Editing an antibody Fv against a DUF5615 family PIN-like protein

The target is a DUF5615 family PIN-like protein from a Dehalococcoidia bacterium: MTAVRFMLDEHIHKGVAAGLRREGIESATVHELGRRTASDASHLEFGRQAGWVLVTFDGRLVGLATAMPEHAGVVLGRDQVHSVGQLVRSLAAIAAAQTMESFRSRVLYL

The starting Fv, numbered sequentially along its heavy (HC) and light (LC) chains, is: VH: EVQLVQSGAEVKKPGASVKVSCKASGYTFIIYNIYWVRQAPGQGLEWIGEIYPVTDITNFNEKFKSRATLTVDTSTSTAYLELSSLRSEDTAVYYCARQPDPYYWGQGTLVTVSS VL: DIQMTQSPSSLSASVGDRVTITCKASQNIYVLLAWFQQKPGKAPKGLIYSASSLESGVPSRFSGSGSGTDFTLTISSLQPEDFATYYCQQFLDVPFTFGQGTKVEIK

Folding the sequences together gives this model.
Amino acid sequence: MTAVRFMLDEHIHKGVAAGLRREGIESATVHELGRRTASDASHLEFGRQAGWVLVTFDGRLVGLATAMPEHAGVVLGRDQVHSVGQLVRSLAAIAAAQTMESFRSRVLYL
Amino acid sequence: EVQLVQSGAEVKKPGASVKVSCKASGYTFIIYNIYWVRQAPGQGLEWIGEIYPVTDITNFNEKFKSRATLTVDTSTSTAYLELSSLRSEDTAVYYCARQPDPYYWGQGTLVTVSS
Amino acid sequence: DIQMTQSPSSLSASVGDRVTITCKASQNIYVLLAWFQQKPGKAPKGLIYSASSLESGVPSRFSGSGSGTDFTLTISSLQPEDFATYYCQQFLDVPFTFGQGTKVEIK
Repeated sequence: MTAVRFMLDEHIHKGVAAGLRREGIESATVHELGRRTASDASHLEFGRQAGWVLVTFDGRLVGLATAMPEHAGVVLGRDQVHSVGQLVRSLAAIAAAQTMESFRSRVLYL
Repeated sequence: EVQLVQSGAEVKKPGASVKVSCKASGYTFIIYNIYWVRQAPGQGLEWIGEIYPVTDITNFNEKFKSRATLTVDTSTSTAYLELSSLRSEDTAVYYCARQPDPYYWGQGTLVTVSS
Repeated sequence: DIQMTQSPSSLSASVGDRVTITCKASQNIYVLLAWFQQKPGKAPKGLIYSASSLESGVPSRFSGSGSGTDFTLTISSLQPEDFATYYCQQFLDVPFTFGQGTKVEIK
């Protein structure tokens, strides 16, 4: 069973990645992973291949994810609803309760 | 198996308050939002609000915001809706639901407000 | 608030008929829409999430389609247990509003 790790959309405050790493949870921004393309579909496919749960504020990504045969999982948050600390707490709770295997092809809404 | 079990029917007078409980089992309570929905007799479904158990963040339909309180007790995996200043038009079946993937609904709690 | 408009409000159909119900959102909601079935005296039951994804245990005669503002629930061959009221609900923004419902009745 593999621990959940989070790939953060470029619109997610970098403090979220730092907060997750402080909790011992592997996380990275799409920028840190060297992703220069603007394509949301490419982020989902990379997450599928490399084992990253995608965290995003973009509801369009849910449509793309559900069109795939499988993906590594998506967490859809709402911009301006969560503070950095609240988003870290929510994502940490997900990582504590789930594995990469149990979260595969799922969409969780925050 | 996932279950949401709600408290029993209530009869209230106008001006009173009611508190409906929703006990969850069969899943990890804290990572899923709980929605509250009501249905007046012969009417459609009306979304009341939601609560995030990890953070206690709540969001409400503005119609209910001044009278509704949502809470959770994570030690018992139980969510609560409290609705105050009840009126006859608050007579409805009140449901809790866990957000999708998949959706699970409680059995409903009939609240009757009559003088 | 995002308004969800279902049509028709009711329909009569026979067992075996193809039934189509539509739901229109007042603004783009992408695929953030679910469909529910409700029988009298019962809690709603989830059918479809994210516009087109069938919930576990839901018969394959149910399907959902659409994105943006226009969404469709289809029952390919109506069965006796499918006579119920159907609702759509959007999940883009609070309040997470429902359509008015579509009652499917025996002809």

All structures and effects on binding here are a model's predictions, presumably reasonable guesses but never measured.

Problem: What do HC I31→R, HC V54→Q and HC T55→D do to the starting design?

Solution: They are expected to hurt badly. HC I31 in CDR-H1 rests on A93, I94 and A97 of a target helix, while HC V54 and HC T55 in CDR-H2 meet R89 and Q86 on that helix. The variant has no reliable pose. A charge on the nonpolar patch may be costly, but no edit is isolated.

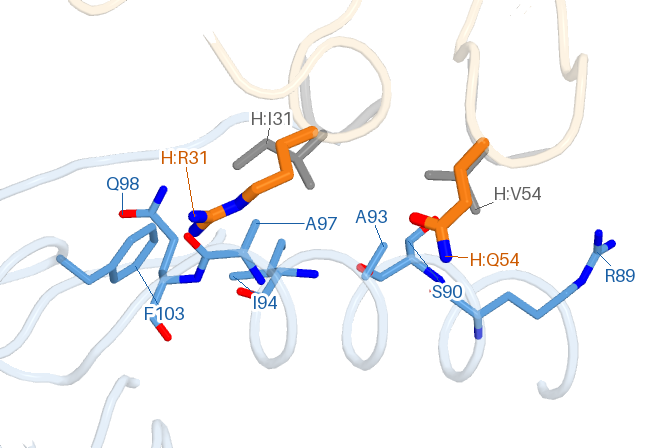
HC I31→R and HC V54→Q are overlaid on the starting pose near target R89, A93, I94 and A97, with old side chains gray, new ones orange and the target blue. Here and below, any dashes link polar atoms that lie close in one sampled model; a bond that most other predictions lack is treated as absent in the text.

Problem: How does HC Y52→I, in CDR-H2, fare?

Solution: It outperforms the start in silico by a wide margin and becomes the parent sequence. The tyrosine hydrogen-bonds to target R78 and the backbone of L110, and presses against H82 and L110. Isoleucine only grazes this area, and HC D101 loses its hydrogen bond to the target's V107 backbone. These losses do not explain the gain.

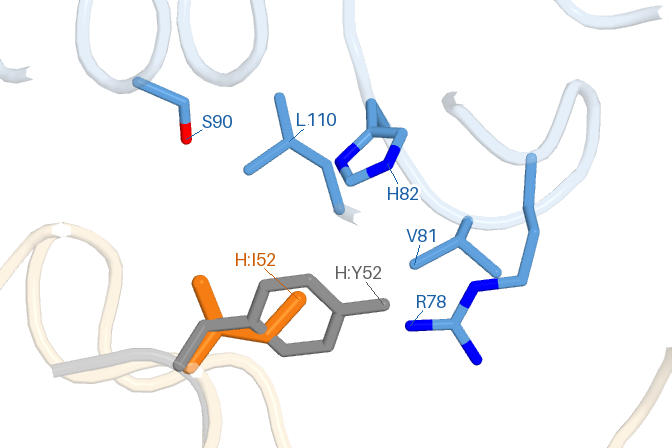
HC Y52→I is shown with target R78, V81, H82, S90 and L110.

Problem: What follows from HC I31→L, HC T55→I, LC S52→R and LC F91→R?

Solution: A much weaker binder is expected. In the parent sequence, HC I31 covers its helical patch plus target Q98, HC T55 meets Q86 and R89, and LC F91 in CDR-L3 lies against Y109 on a target strand. LC S52 has no lasting contact. With no dependable pose for the variant, the cause stays open.

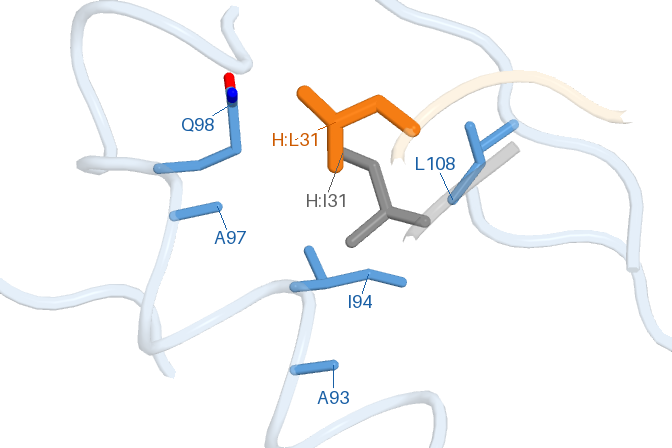
HC I31→L is shown with target A93, I94, A97, Q98 and L108.

Problem: What about HC I31→K, HC I57→L, HC D101→Y and LC F91→Y?

Solution: The set underperforms severely in silico and yields no trustworthy pose. HC I57 in CDR-H2 normally sits against target V81 and Q86, and HC D101 in CDR-H3 skims R106, V107 and Y109. Lysine again brings charge to the nonpolar patch under HC I31, a plausible but unproven cause.

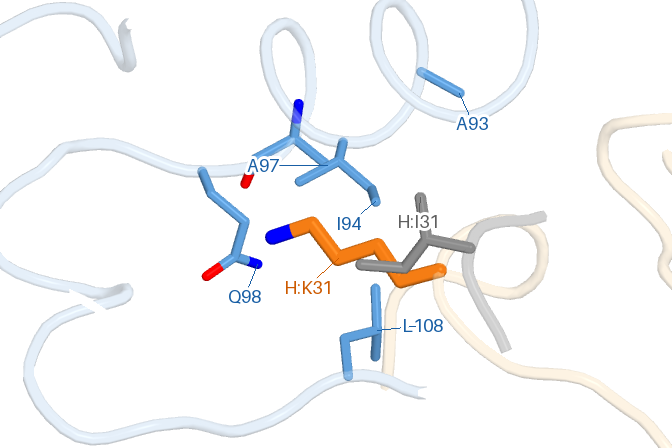
HC I31→K is overlaid on the parent pose beside target A93, I94 and A97.

Problem: How do HC P100→G, LC Y30→A and LC F91→Y affect the design?

Solution: They are expected to hurt greatly, and the pose becomes uncertain. HC P100 in CDR-H3 leans on target Y109, and LC Y30 in CDR-L1 covers G59 and R60 on another target helix. Glycine and alanine offer far less surface, and glycine may also loosen the loop.

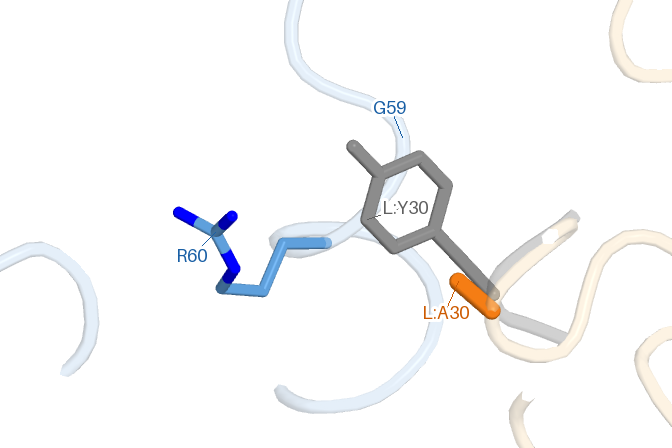
LC Y30→A is overlaid on the parent pose beside target G59 and R60.

Problem: What does HC I57→D do alone?

Solution: It is expected to give a weaker binder. Aspartate makes a hydrogen bond to target Q86 but gives up isoleucine's packing against V81 and Q86. Nonpolar cover seems worth more here than one polar bond.

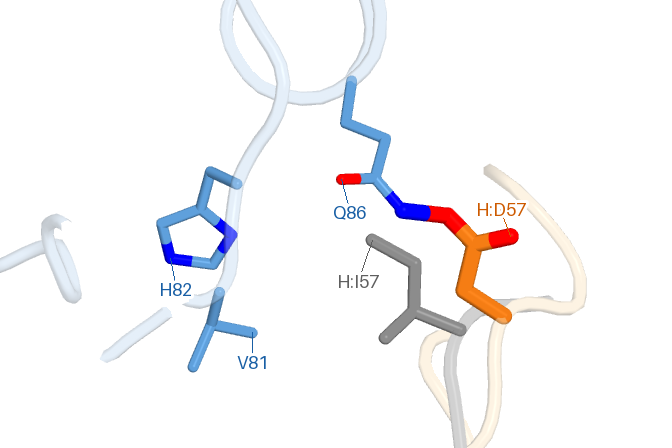
HC I57→D is shown with target V81, H82 and Q86.

Problem: What is the effect of LC V31→F, in CDR-L1?

Solution: This edit underperforms in silico. Valine fits against target V62 and G63. Phenylalanine keeps only G63, and neighbouring LC Y30 loses G59, suggesting that the ring is too bulky to sit close to this helix.

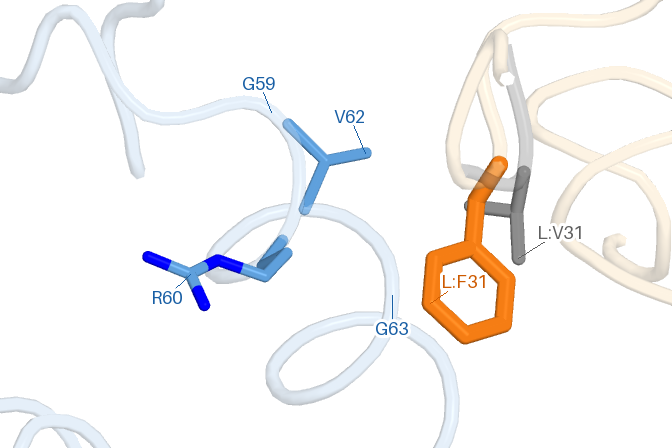
LC V31→F is shown with target G59, R60, V62 and G63.

Problem: How does HC I31→F fare alone?

Solution: It is expected to hurt a great deal. Isoleucine's fit against target A93, I94, A97 and Q98 gives way to no credible pose. Both side chains are nonpolar, so size or shape is the likely trouble.

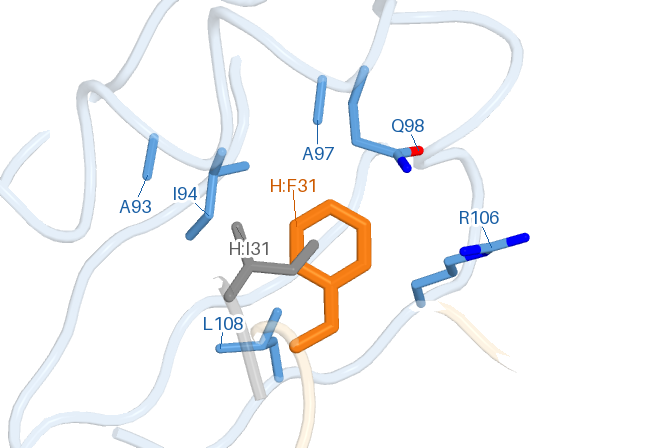
HC I31→F is shown with target A93, I94, A97 and Q98.

Problem: What comes of HC T55→Q, HC Q99→V and LC V31→Y?

Solution: The variant is expected to be a far weaker binder. HC Q55 gains hydrogen bonds to target H82, Q86 and S90, and new contacts appear elsewhere. But HC Q99 in CDR-H3 lies against target Y109 and bonds to its backbone, and valine does neither. LC Y31, like phenylalanine, loses target V62. These losses may outweigh the additions.

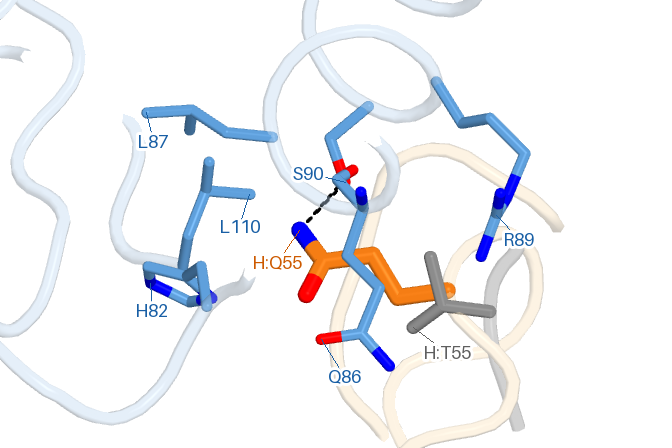
HC T55→Q is shown with target H82, Q86, R89 and S90.

Problem: What happens with HC I31→V, LC Y30→H, LC S50→H and LC F91→L?

Solution: They roughly tie in silico, and the parent sequence stays. HC V31 keeps only target I94, and LC L91 hardly reaches Y109. LC H30 still covers target G59 and R60, while LC H50 in CDR-L2 retains serine's hydrogen bond to Y109 and adds packing on V62 and V107. Gains and losses may cancel.

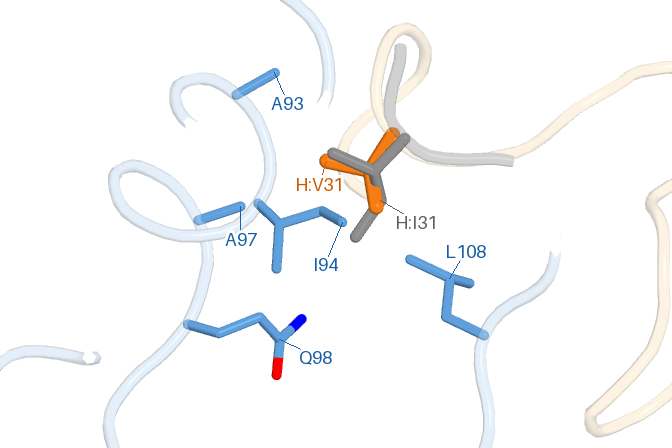
HC I31→V is shown with target A93, I94 and A97.

Problem: How do HC I31→F, HC I57→G and HC Q99→R perform?

Solution: They underperform heavily in silico, without a reliable pose. HC I31→F could account for this, given its solo result. Glycine also removes the side chain facing target V81 and Q86, and arginine replaces the glutamine that holds the Y109 backbone.

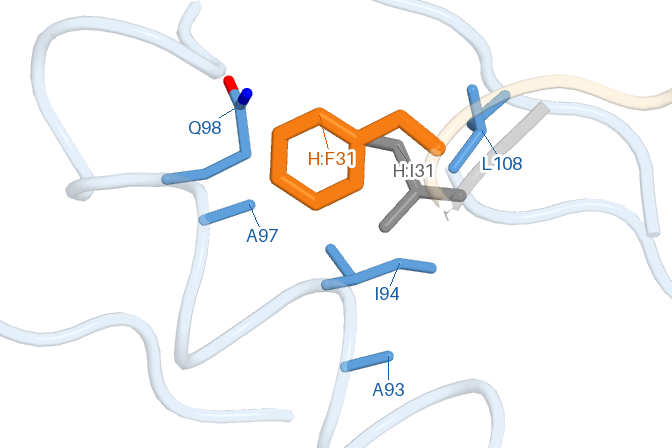
HC I31→F is overlaid on the parent pose beside target A93, I94 and A97.

Problem: What is the result of HC I34→M, HC I52→Y, LC F91→Y and LC L92→S?

Solution: The set is expected to help and becomes the parent sequence. HC Y52 regains its hydrogen bonds to target R78 and the L110 backbone. LC Y91 still lies against target Y109, LC S92 grazes R78 as leucine did, and HC 34 makes no stable contact either way. Elsewhere, HC I31 reaches target L108, HC I57 reaches H82, and HC D101 bonds to Y109 as LC S50 lets go. No edit can take sole credit, and since removing HC Y52 helped earlier, its value may depend on context.

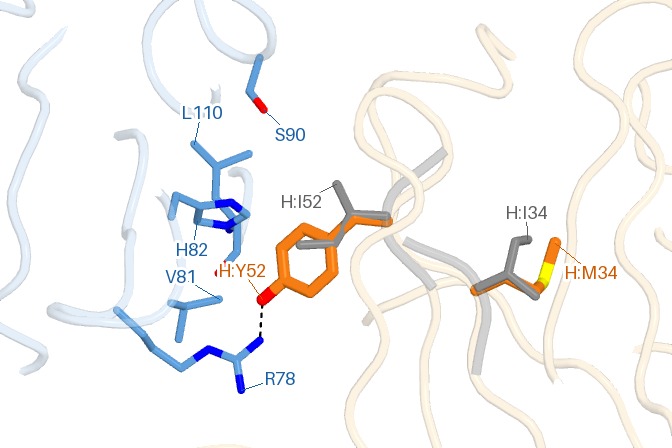
HC I52→Y and HC I34→M are shown with target R78, H82 and L110.

Problem: What do HC Y32→R, HC T55→I and HC I57→V bring?

Solution: A much weaker binder is expected. HC Y32 in CDR-H1 hydrogen-bonds to target R106 and rests on L108, whereas arginine puts a positive charge beside R106, probably causing repulsion. HC I55 extends from target Q86 to H82 and R89, but the shorter HC V57 loses H82 and scarcely meets Q86. HC I31 also loses target A97.

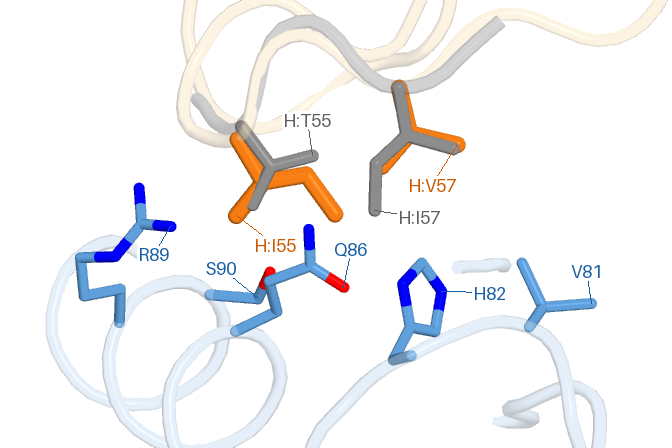
HC T55→I and HC I57→V are shown with target H82, Q86 and R89.

Problem: What does HC Y103→F, in CDR-H3, do?

Solution: It is expected to make little difference, and the parent sequence stays. Neither ring has a lasting target contact, so the hydroxyl seems dispensable. HC P100 picks up target Y109 without evident benefit.

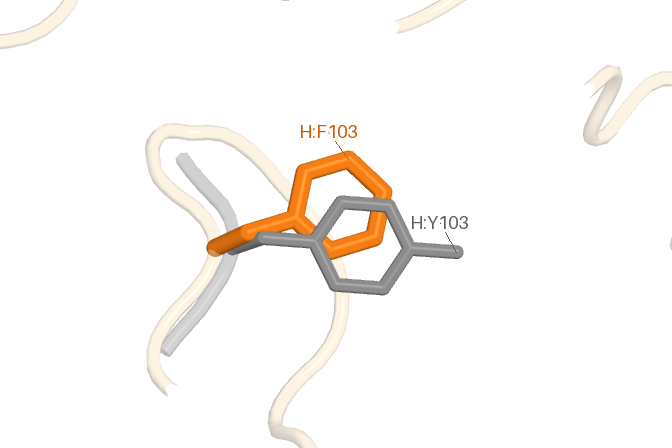
HC Y103→F is shown, with no target residue near enough to draw.

Problem: How does HC N59→Y, in CDR-H2, fare?

Solution: It is expected to hurt. Asparagine only brushes R78 and V81 in a target loop. Tyrosine lies against V81 and bonds to its backbone, but HC I57 loses target H82. The ring may gain its contacts at that neighbour's expense.

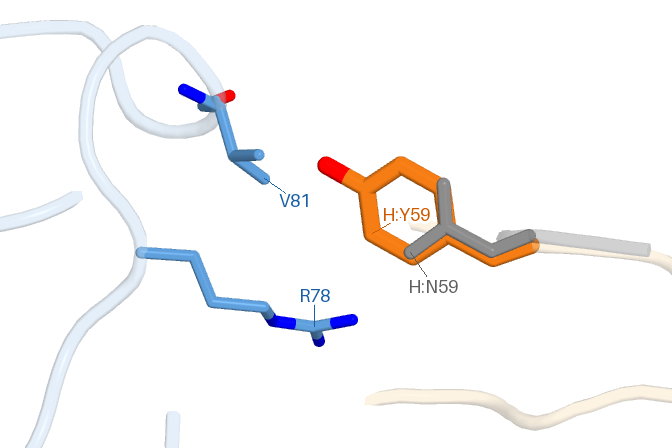
HC N59→Y is shown with target R78 and V81.

Problem: What follows from HC Y52→E, HC T55→N and LC Y91→N?

Solution: The variant underperforms sharply in silico, with no dependable pose. The original residues meet target R78, H82 and L110 (HC Y52), Q86 (HC T55) and Y109 (LC Y91). Replacing two rings with smaller polar groups may strip away too much nonpolar surface.

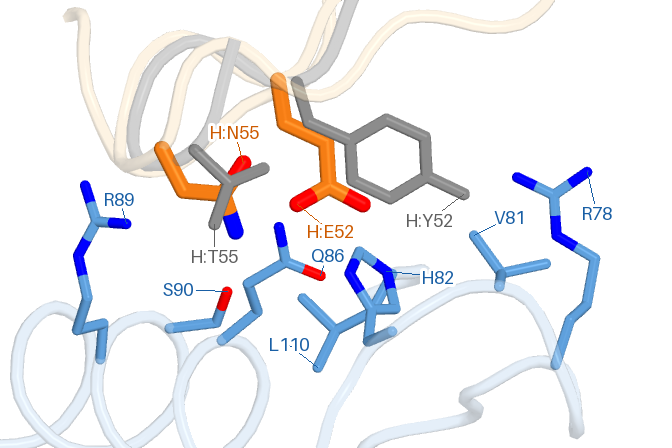
HC Y52→E and HC T55→N are overlaid on the parent pose near target R78, H82, Q86 and L110.

Problem: What about HC N33→A, HC Y103→F and LC S53→K?

Solution: This variant is expected to be a stronger binder and becomes the parent sequence. In CDR-H1, HC A33 gives up asparagine's hydrogen bond to the target's Y109 backbone. In CDR-L2, the long LC K53 lies against target T66, which serine only skims, and HC P100 gains Y109. HC Y103→F was neutral alone, so the benefit probably involves one or both of the other edits.

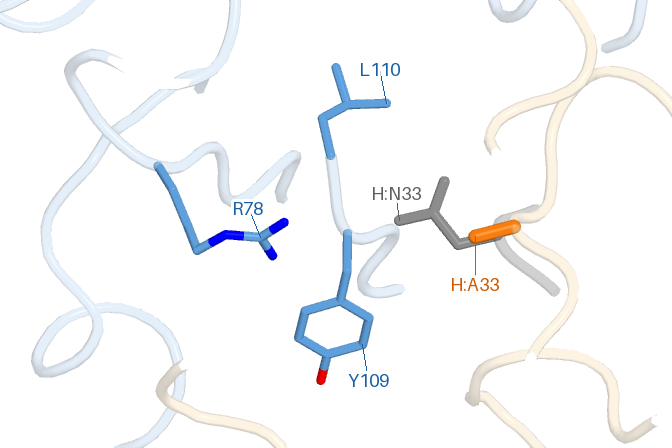
HC N33→A is shown with target R78, Y109 and L110.

Problem: What is the effect of HC D101→E, LC S50→M and LC S92→V?

Solution: They underperform in silico. HC E101 turns slight contact with target V107 and Y109 into packing and a hydrogen bond to Y109. LC M50 settles against target V62, T66 and V107, and LC V92 still only grazes R78. The added contacts do not explain the decline.

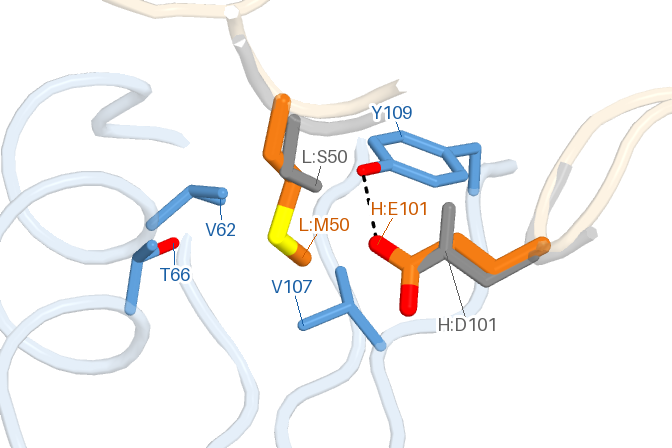
LC S50→M and HC D101→E are shown with target V62, T66, V107 and Y109.

The best design overall carries HC N33→A, HC I34→M, HC Y103→F, LC S53→K, LC F91→Y and LC L92→S, with HC Y52 restored. It has a confident predicted interface and far outperforms the start in silico: VH: EVQLVQSGAEVKKPGASVKVSCKASGYTFIIYAMYWVRQAPGQGLEWIGEIYPVTDITNFNEKFKSRATLTVDTSTSTAYLELSSLRSEDTAVYYCARQPDPFYWGQGTLVTVSS VL: DIQMTQSPSSLSASVGDRVTITCKASQNIYVLLAWFQQKPGKAPKGLIYSASKLESGVPSRFSGSGSGTDFTLTISSLQPEDFATYYCQQYSDVPFTFGQGTKVEIK

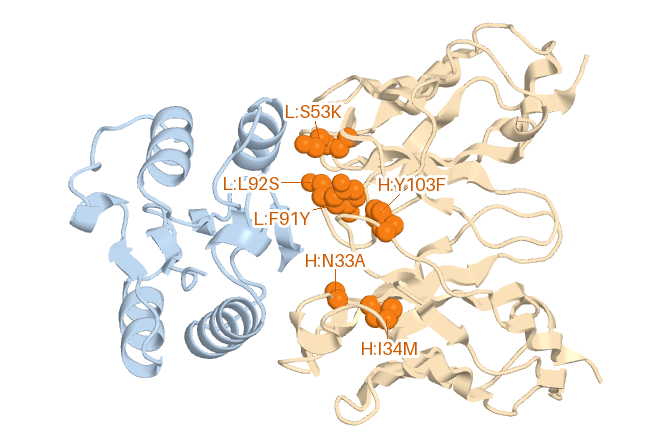
The final complex has the target in pale blue, the binder in pale orange and side chains that differ from the start as orange spheres.

The predictions favor a compact, branched nonpolar residue at HC 31 for the target's A93, I94 and A97. Isoleucine serves, valine is tolerated alongside other edits, and phenylalanine is costly. Target V62 and G63 likewise suit valine at LC 31, and target H82 and Q86 suit isoleucine at HC 57, beside HC V54 and HC T55.

Along the target's last strand, the favored design keeps HC Y32 on R106 and L108, and surrounds Y109 with HC Q99, HC P100, LC L32 and LC Y91. HC E50 forms a salt bridge with target R78, LC Y30 covers G59 and R60, and LC K53 reaches T66. HC 52, near target L110, can take tyrosine or isoleucine, depending on context.

The predictions argue against rings at either chain's position 31 or at HC 59, against aspartate at HC 57 and, less directly, against positive charge at HC 31 or HC 32. They favor preserving close packing over simply adding contacts.